# Side-chain replacements in an antibody Fv against bacterial ribosomal protein uL18

Target, the bacterial large ribosomal subunit protein uL18: MADKNIEKNKRARRRRRRVRGSVFGTAECPRLTVAKSLKNIFAQIVDDEKMVTLTAAASNSQNVKSELKKGMTKTEVALKVGEIIAQIAKSSGVNRVVFDRNKHRYHGRIKAVADGARKGGLEF

Starting Fv, with heavy (HC) and light (LC) chains each numbered sequentially: VH: EVQLQQSGAELVRPGALVKLSCKASGFSITSVLIHWVKQRPEQGLEWIGWIDAKIRKTIYDPRFRGKASITADTSSNTAYLQLSSLTSEDAAVYYCATLIRRSGDLTDYWGQGTTLTVSA VL: DIQMTQSPSSLFASLGGKVTITCKASQDITNVLAWFQHKPGKGPRLLIHYASRLQPGIPSRFSGSGSGRDYSFSISNLEPEDIATYYCLQMFYLWTFGGGTKLEIK

The predicted pose of the binder on its target:
């Protein structure tokens, strides 16, 4: 009983610390956040001061799908999503971001979105 | 001071080609996108496309693919709009524009516009 | 691509009155929408960005609201200088202007 409560409290404290250490986006330098599911990847540009989404791109949205080619790997799709989010962010005046891996490890599809965003001209 | 200075009015014949310019001062065209916008009195404002001179990429509205070509010369800090196979539908005022974010504010900058007349 | 439907295409109003213009997007654009004023012989002028945020120096009688796909723009206490054509612009994915609203004051 006591051991379970101690471990539960430890895990809760670790989660809260990671949240407190989260990246914070401003209007001038908003947060580029990435989330993934089994089949899809999502990227958003967020102003945390005003609590608004400035723009977004997802692998399953019509605007992104039209840019995809048959036979692309999930990592190649993630790279393209990164390029697209950079392009549409810049079209609304966003040139610099802070990257937020959203509790995911910085590799694979998450890293590919970041690489694509840099290739698309975002600075971070 | 941020400014966009456009080239002067053009009078051209149908079927011809024209190249309009947009010179930036007070910033580098590699630090922003340059947009081009067509304005006709009865049809309003239409977005043509943008250029990212830093990564050398352009994107066009589908209605202007094959009609418009946007380029940039970073050494002269100038963006260009080329229009081909001119018809009366191309007669318009053309603007270049950019958006800059500073300290949480979004500021728009527009060129003064270039009037294009197409006549026989 | 995102389509913007702006209504009405023209308006007649009295000095001191109020007008409202609407824009509907073909998809959710998460408030990434601007309103521009355009007068003959001049370039467009940004009035409002992010659906409701007034630009510095724009009178408070101009306002914007909305979310998702549905957006509104209003001018109260109409003055002669407000005679212009007004456009919405979505900037969520590239740029798309609404068809414009020509405002006349009788």

All structures and binding outcomes described here come from computation, not measurement.

## Variant 1: HC Arg101→Tyr

On this prediction, HC Arg101→Tyr in CDR-H3 would make binding about the same as in the parent, here the starting Fv. The arginine hydrogen-bonds to the backbone of target Ser92 and lies against target Gly93 and Val94. Tyrosine keeps the latter contacts, reaches target Pro30 and Leu54, and hydrogen-bonds to target Asp47 and the Gly93 backbone. The bond to Ser92 is lost, however, as is one from the HC Gly104 backbone to target Lys50. Gains and losses may cancel, and the parent is retained.

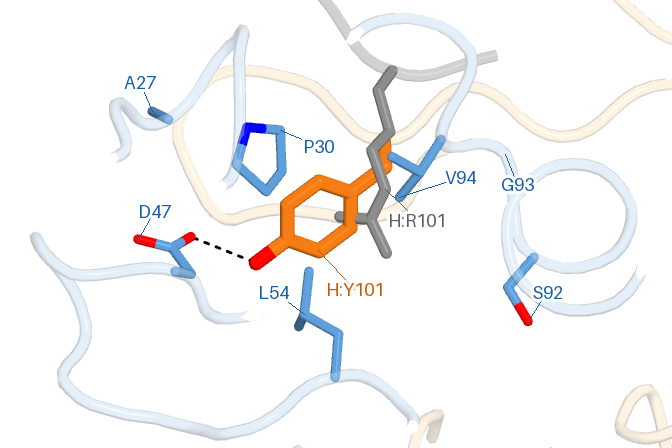
HC Arg101→Tyr near target Asp47, Leu54, Ser92, Gly93 and Val94, with the old side chain gray, the new one orange and target residues blue. Dashes in these pictures mark polar contacts in a single prediction; the text counts only contacts that most of the models share.

## Variant 2: HC Leu33→Pro

Versus the parent, the HC Leu33→Pro variant is predicted to be the stronger binder. This CDR-H1 leucine rests against Lys90 and Ser91 on a target helix. Proline keeps only the Lys90 contact, while HC Trp50 now also meets that lysine. A more compact residue may let the helix settle closer to the tryptophan. This variant becomes the parent.

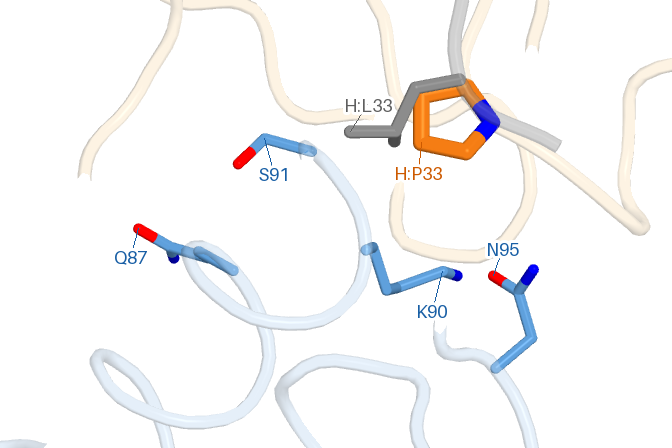
HC Leu33→Pro beside target Gln87, Lys90 and Ser91.

## Variant 3: HC Arg101→Tyr, HC Ser103→Gly and LC Val32→Leu

The modelled effect of HC Arg101→Tyr, HC Ser103→Gly and LC Val32→Leu on binding is essentially nil. The tyrosine again hydrogen-bonds to target Asp47 and Gly93 while giving up the bond to Ser92. HC Gly103 preserves the serine's bond to target Glu28, which needs only the backbone. In CDR-L1, valine sits against target Leu54, whereas the longer leucine only brushes it and nearby residues. HC Arg102 and LC Phe92 gain contacts, but HC Lys57, HC Leu99 and LC Tyr50 lose some. The interface seems rearranged to no net advantage, and the parent stands.

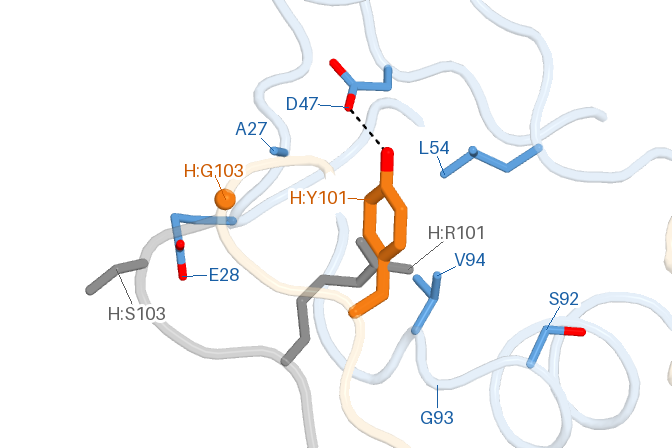
HC Arg101→Tyr and HC Ser103→Gly near target Glu28, Asp47, Leu54 and Gly93.

## Variant 4: HC Pro33→Gly, HC Leu99→Ile and LC Arg53→Tyr

On this prediction, combining HC Pro33→Gly, HC Leu99→Ile and LC Arg53→Tyr would make binding stronger. Glycine gives up the proline's contact with target Lys90, and the CDR-H3 isoleucine meets target Ser92 as leucine does. In CDR-L2, tyrosine keeps the arginine's contact with target Lys50 without placing a positive charge beside it, which plausibly relieves repulsion.

Elsewhere, LC Thr30 gains contact with target Thr53 and LC Tyr50 with target Lys50. The LC Met91 backbone bonds to target Ser92, while LC Trp95 loses its bond to the target Ser91 backbone. This comparison cannot apportion the credit, and all three replacements are carried forward.

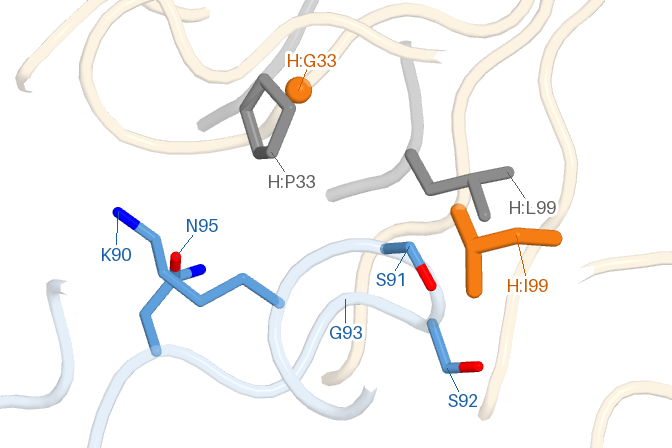
HC Leu99→Ile and HC Pro33→Gly near target Lys90, Ser91 and Ser92.

## Variant 5: HC Gly33→Pro

Versus the parent, the HC Gly33→Pro variant is predicted to be a much weaker binder. Proline regains its contact with target Lys90, and HC Ile59 meets target Gln87. However, HC Trp50 loses target Lys90, and both HC Ile99 and LC Met91 lose target Ser92.

This reversal isolates the value of glycine in the current background. Since proline outperforms leucine earlier and glycine now outperforms proline, the position seems to reward small size, perhaps because that lets neighbouring residues reach the helix. Glycine stays.

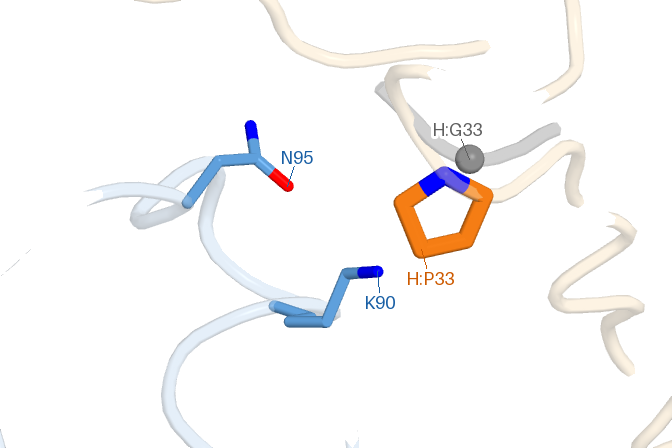
HC Gly33→Pro near target Lys90 and Asn95.

## Variant 6: HC Asp52→Leu, HC Ile99→Trp and LC Leu94→Met

What HC Asp52→Leu, HC Ile99→Trp and LC Leu94→Met do to predicted binding is reduce it sharply. The variant cannot be placed reliably on the target, so only the parent's contacts are informative. There, the CDR-H2 aspartate forms a salt bridge with target Lys90 and a hydrogen bond with Gln87, neither of which a leucine side chain can supply. Tryptophan may also crowd target Ser92, where the isoleucine sits. The CDR-L3 leucine only grazes target Ile88 and Ser91. No single cause is established, and the parent is kept.

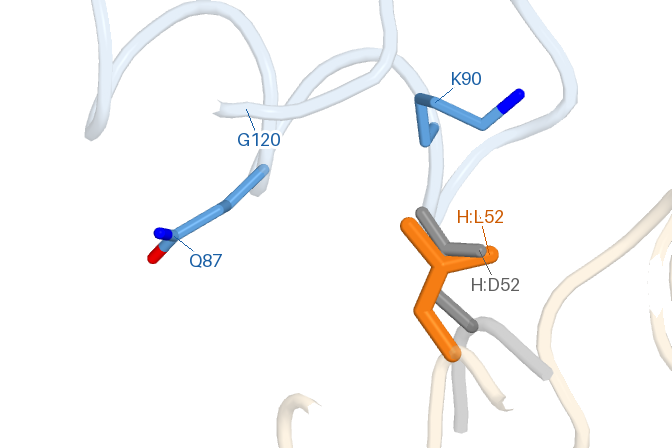
HC Asp52→Leu with target Gln87, Lys90 and Gly120.

## Variant 7: HC Asp105→Ser

On this prediction, HC Asp105→Ser would make binding no different. Neither residue holds a lasting contact with the target from this CDR-H3 position, which is consistent with the charge being dispensable in this parent. The aspartate is retained.

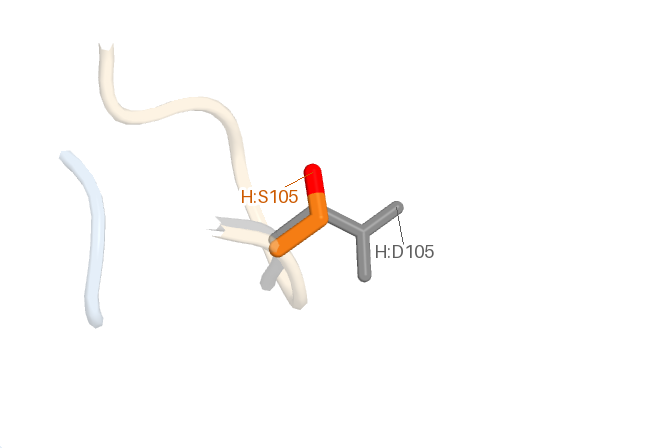
HC Asp105→Ser, with no target residue near enough to be drawn.

## Variant 8: HC Asp52→Glu, HC Lys57→Asn and LC Phe92→Asn

Versus the parent, the variant with HC Asp52→Glu, HC Lys57→Asn and LC Phe92→Asn is expected to bind far more weakly. Its position on the target is too uncertain for new contacts to be read. Glutamate keeps the charge, but its extra length may spoil the aspartate's fit to target Gln87 and Lys90. The CDR-H2 lysine lies against target Gln87, which a shorter asparagine may not reach. In CDR-L3, the phenylalanine covers the target strand from Thr53 to Ala56 and bonds through its backbone to Thr55, and asparagine offers much less nonpolar surface. Any of these could matter, and none is adopted.

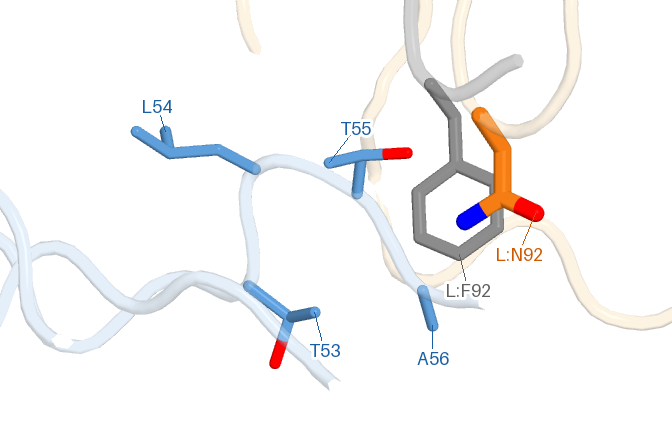
LC Phe92→Asn beside target Thr53, Leu54, Thr55 and Ala56.

## Variant 9: HC Ser31→Asn, HC Asp52→Ser and HC Ile55→Leu

The modelled effect of HC Ser31→Asn, HC Asp52→Ser and HC Ile55→Leu is to reduce binding greatly. In CDR-H1, a backbone hydrogen bond to target Asn95 dwindles to a glancing contact. HC Ser52 holds neither target Gln87 nor Lys90, and HC Trp50 also loses Gln87. HC Leu55 extends the isoleucine's contact with target Gly120 to Lys90 and Gly121, and LC Tyr93 reaches target Ile84, but these gains evidently do not compensate.

Every variant lacking HC Asp52 fares badly, which suggests that its short, charged side chain matters, although it is never replaced alone. The parent is unchanged.

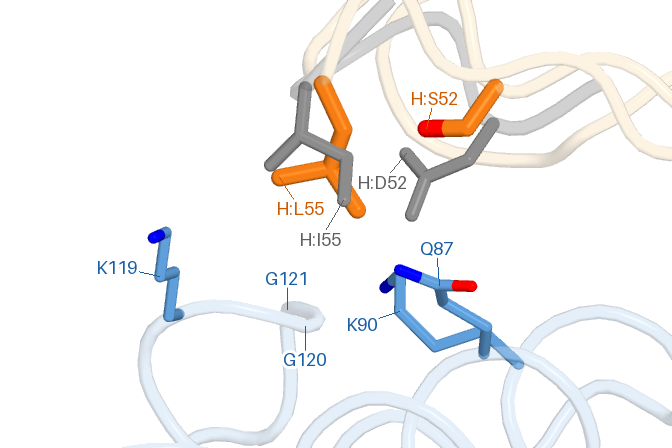
HC Ile55→Leu and HC Asp52→Ser near target Gln87, Lys90, Gly120 and Gly121.

## Variant 10: HC Arg101→Ser, LC Val32→Trp and LC Phe92→Val

On this prediction, HC Arg101→Ser, LC Val32→Trp and LC Phe92→Val would together make binding much weaker. No dependable binding geometry emerges. Serine is probably too short to span target Ser92 to Val94 as arginine does. Both LC positions face target Leu54, where tryptophan may be too bulky for the valine's space and valine too small to replace the phenylalanine's coverage of the strand. Their separate effects are unknown, and the parent is retained.

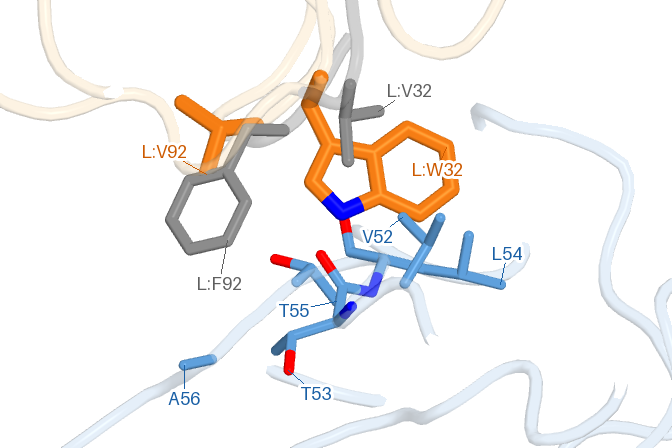
LC Phe92→Val and LC Val32→Trp near target Val52 to Ala56, with the variant superimposed on the parent's pose.

## Variant 11: HC Leu106→Tyr

Versus the parent, the HC Leu106→Tyr variant is predicted to be the stronger binder. The CDR-H3 leucine has no persistent target contact, and tyrosine only just reaches target Ser92, so the larger changes lie elsewhere. HC Arg101 exchanges its bond to the target Ser92 backbone for one to the Ala27 backbone and a salt bridge with Asp47. LC Leu94 settles against target Ile88, while HC Ser31 and HC Gly104 lose backbone bonds to target Asn95 and Lys50, respectively. The ring may act indirectly, supporting a loop shape that pairs the arginine with an opposite charge. This variant becomes the parent.

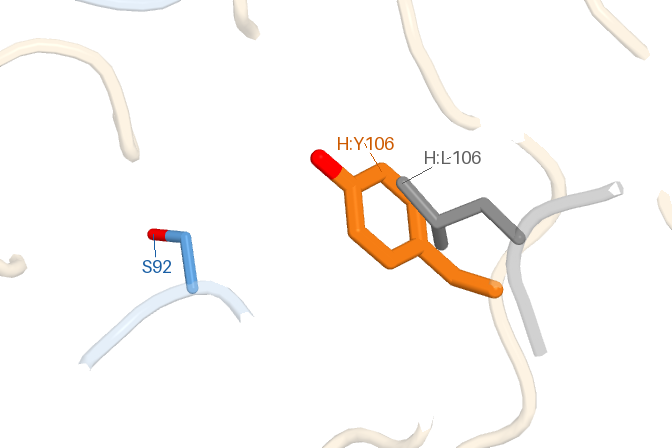
HC Leu106→Tyr beside target Ser92.

## Variant 12: LC Trp95→Asp

What LC Trp95→Asp does to predicted binding is reduce it severely. This CDR-L3 tryptophan touches target Ser91 and Ser92 only lightly, and aspartate makes no stable contact. HC Asp52 and HC Lys57 both lose target Gln87, although HC Ile59 gains it and HC Ser31 and HC Arg101 recover earlier bonds. The tryptophan's direct contacts hardly explain so large an effect. It may instead brace the junction of HC and LC, where a small charged residue would fit poorly. Tryptophan stays.

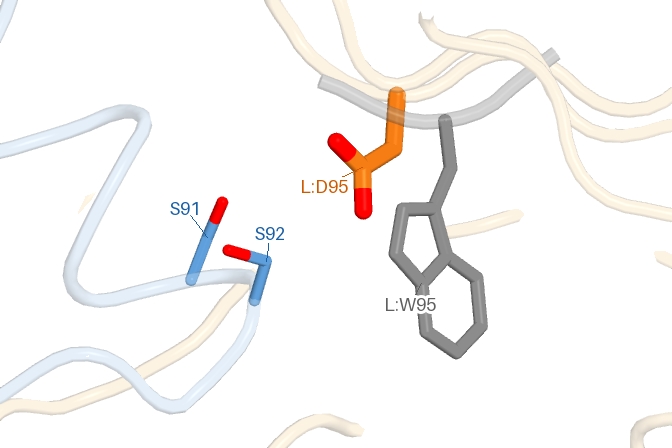
LC Trp95→Asp near target Ser91 and Ser92.

## Variant 13: HC Arg101→Tyr, LC Thr30→Asn and LC Tyr53→Arg

On this prediction, HC Arg101→Tyr, LC Thr30→Asn and LC Tyr53→Arg would make binding weaker. HC Tyr101 hydrogen-bonds to target Asp47 but cannot reproduce the salt bridge that arginine now makes. The CDR-L1 threonine rests on target Thr53 and bonds to its backbone, whereas asparagine merely skims it. LC Arg53 returns a positive charge to the vicinity of target Lys50, though with little contact. HC Trp50 and HC Asp52 also lose target Gln87.

Tyrosine at HC position 101 is neutral in an earlier parent that lacks the salt bridge. It may cost more here, or the LC replacements may be responsible. None is carried forward.

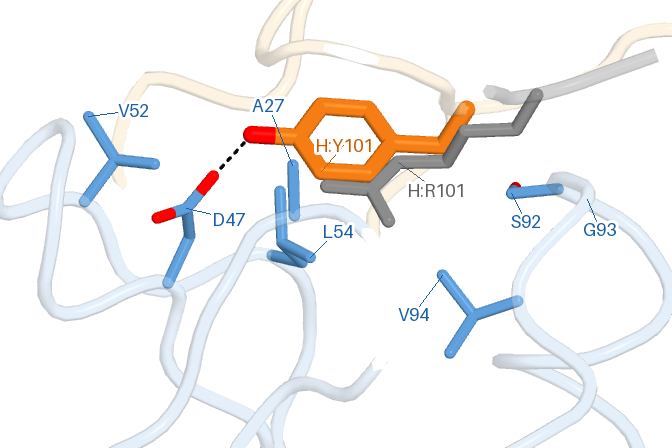
HC Arg101→Tyr among target Ala27, Asp47, Leu54, Gly93 and Val94.

## Variant 14: HC Ile59→Asp

Versus the parent, the HC Ile59→Asp variant is expected to be a far weaker binder. The CDR-H2 isoleucine makes only marginal contact with target Gln87, and aspartate finds no steady partner. Despite a few gains elsewhere, the hydrogen bond from HC Asp52 to target Gln87 and the salt bridge from HC Arg101 to target Asp47 both disappear. An unpaired charge in place of a nonpolar support may shift the whole Fv, although the local contacts do not establish this. Isoleucine is kept.

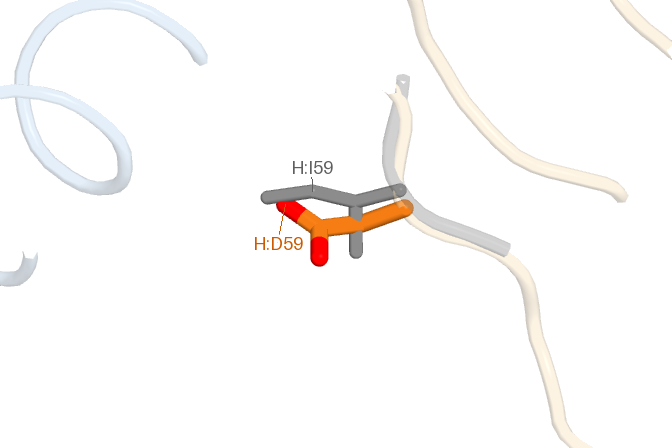
HC Ile59→Asp with the parent superimposed on the new pose, and no target residue close enough to be drawn.

## Variant 15: LC Tyr53→Trp

The modelled effect of LC Tyr53→Trp on binding is to reduce it. Tryptophan lies more fully against target Lys50 than tyrosine does, and HC Ile59 gains contact with target Gln87. These contacts do not account for the decline, but they show that more contact need not mean a better design. The parent is retained.

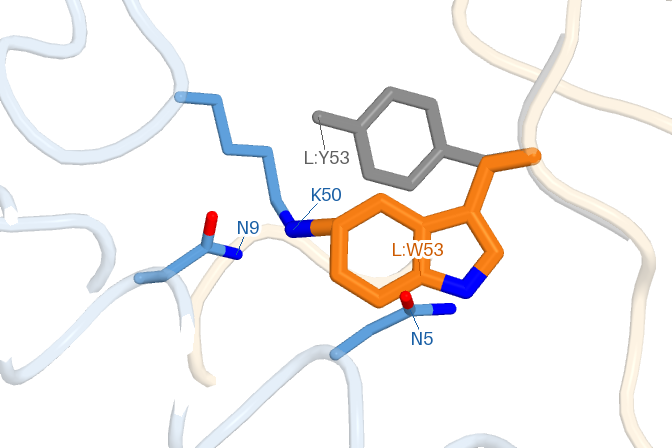
LC Tyr53→Trp near target Asn5, Asn9 and Lys50, with the parent superimposed on the new pose.

## The resulting Fv and the preferences of uL18

The best design is variant 11: VH: EVQLQQSGAELVRPGALVKLSCKASGFSITSVGIHWVKQRPEQGLEWIGWIDAKIRKTIYDPRFRGKASITADTSSNTAYLQLSSLTSEDAAVYYCATIIRRSGDYTDYWGQGTTLTVSA VL: DIQMTQSPSSLFASLGGKVTITCKASQDITNVLAWFQHKPGKGPRLLIHYASYLQPGIPSRFSGSGSGRDYSFSISNLEPEDIATYYCLQMFYLWTFGGGTKLEIK

It differs from the start by HC Leu33→Gly, HC Leu99→Ile, HC Leu106→Tyr and LC Arg53→Tyr. Its interface is modelled with confidence, and it is predicted to bind far more strongly than the starting Fv.

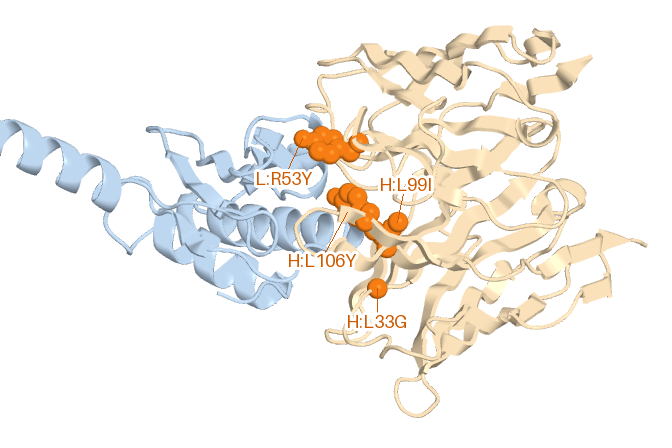
The final complex, with the target pale blue, the Fv pale orange and side chains that differ from the start as orange spheres.

Along the target helix bearing Gln87, Lys90 and Ser91, the predictions favor the aromatic surface of HC Trp50, the short acidic side chain of HC Asp52 and a hydrogen-bonding HC His35, with glycine leaving room at HC position 33. LC Tyr93 and LC Leu94 cover target Ile88. Along the target strand from Thr53 to Ala56, they favor the broad ring of LC Phe92, accompanied by the compact LC Val32 and hydrogen-bonding LC Thr30. Several of these preferences rest on grouped replacements or on contacts alone.

Charges are best matched to a partner. HC Arg101 pairs with target Asp47, apparently helped by HC Tyr106, and HC Lys54 pairs with target Glu123. HC Asp105 pairs with target Lys50 in the final model, although it is dispensable earlier. Beside that lysine, tyrosine at LC position 53 is preferred to tryptophan and probably to arginine.

The predictions argue against proline at HC position 33 in this background, against combinations that remove HC Asp52 or LC Phe92, and against aspartate in place of HC Ile59 or LC Trp95. Those last two residues scarcely touch uL18, yet the predictions favor keeping both large and nonpolar, probably to support the residues that do.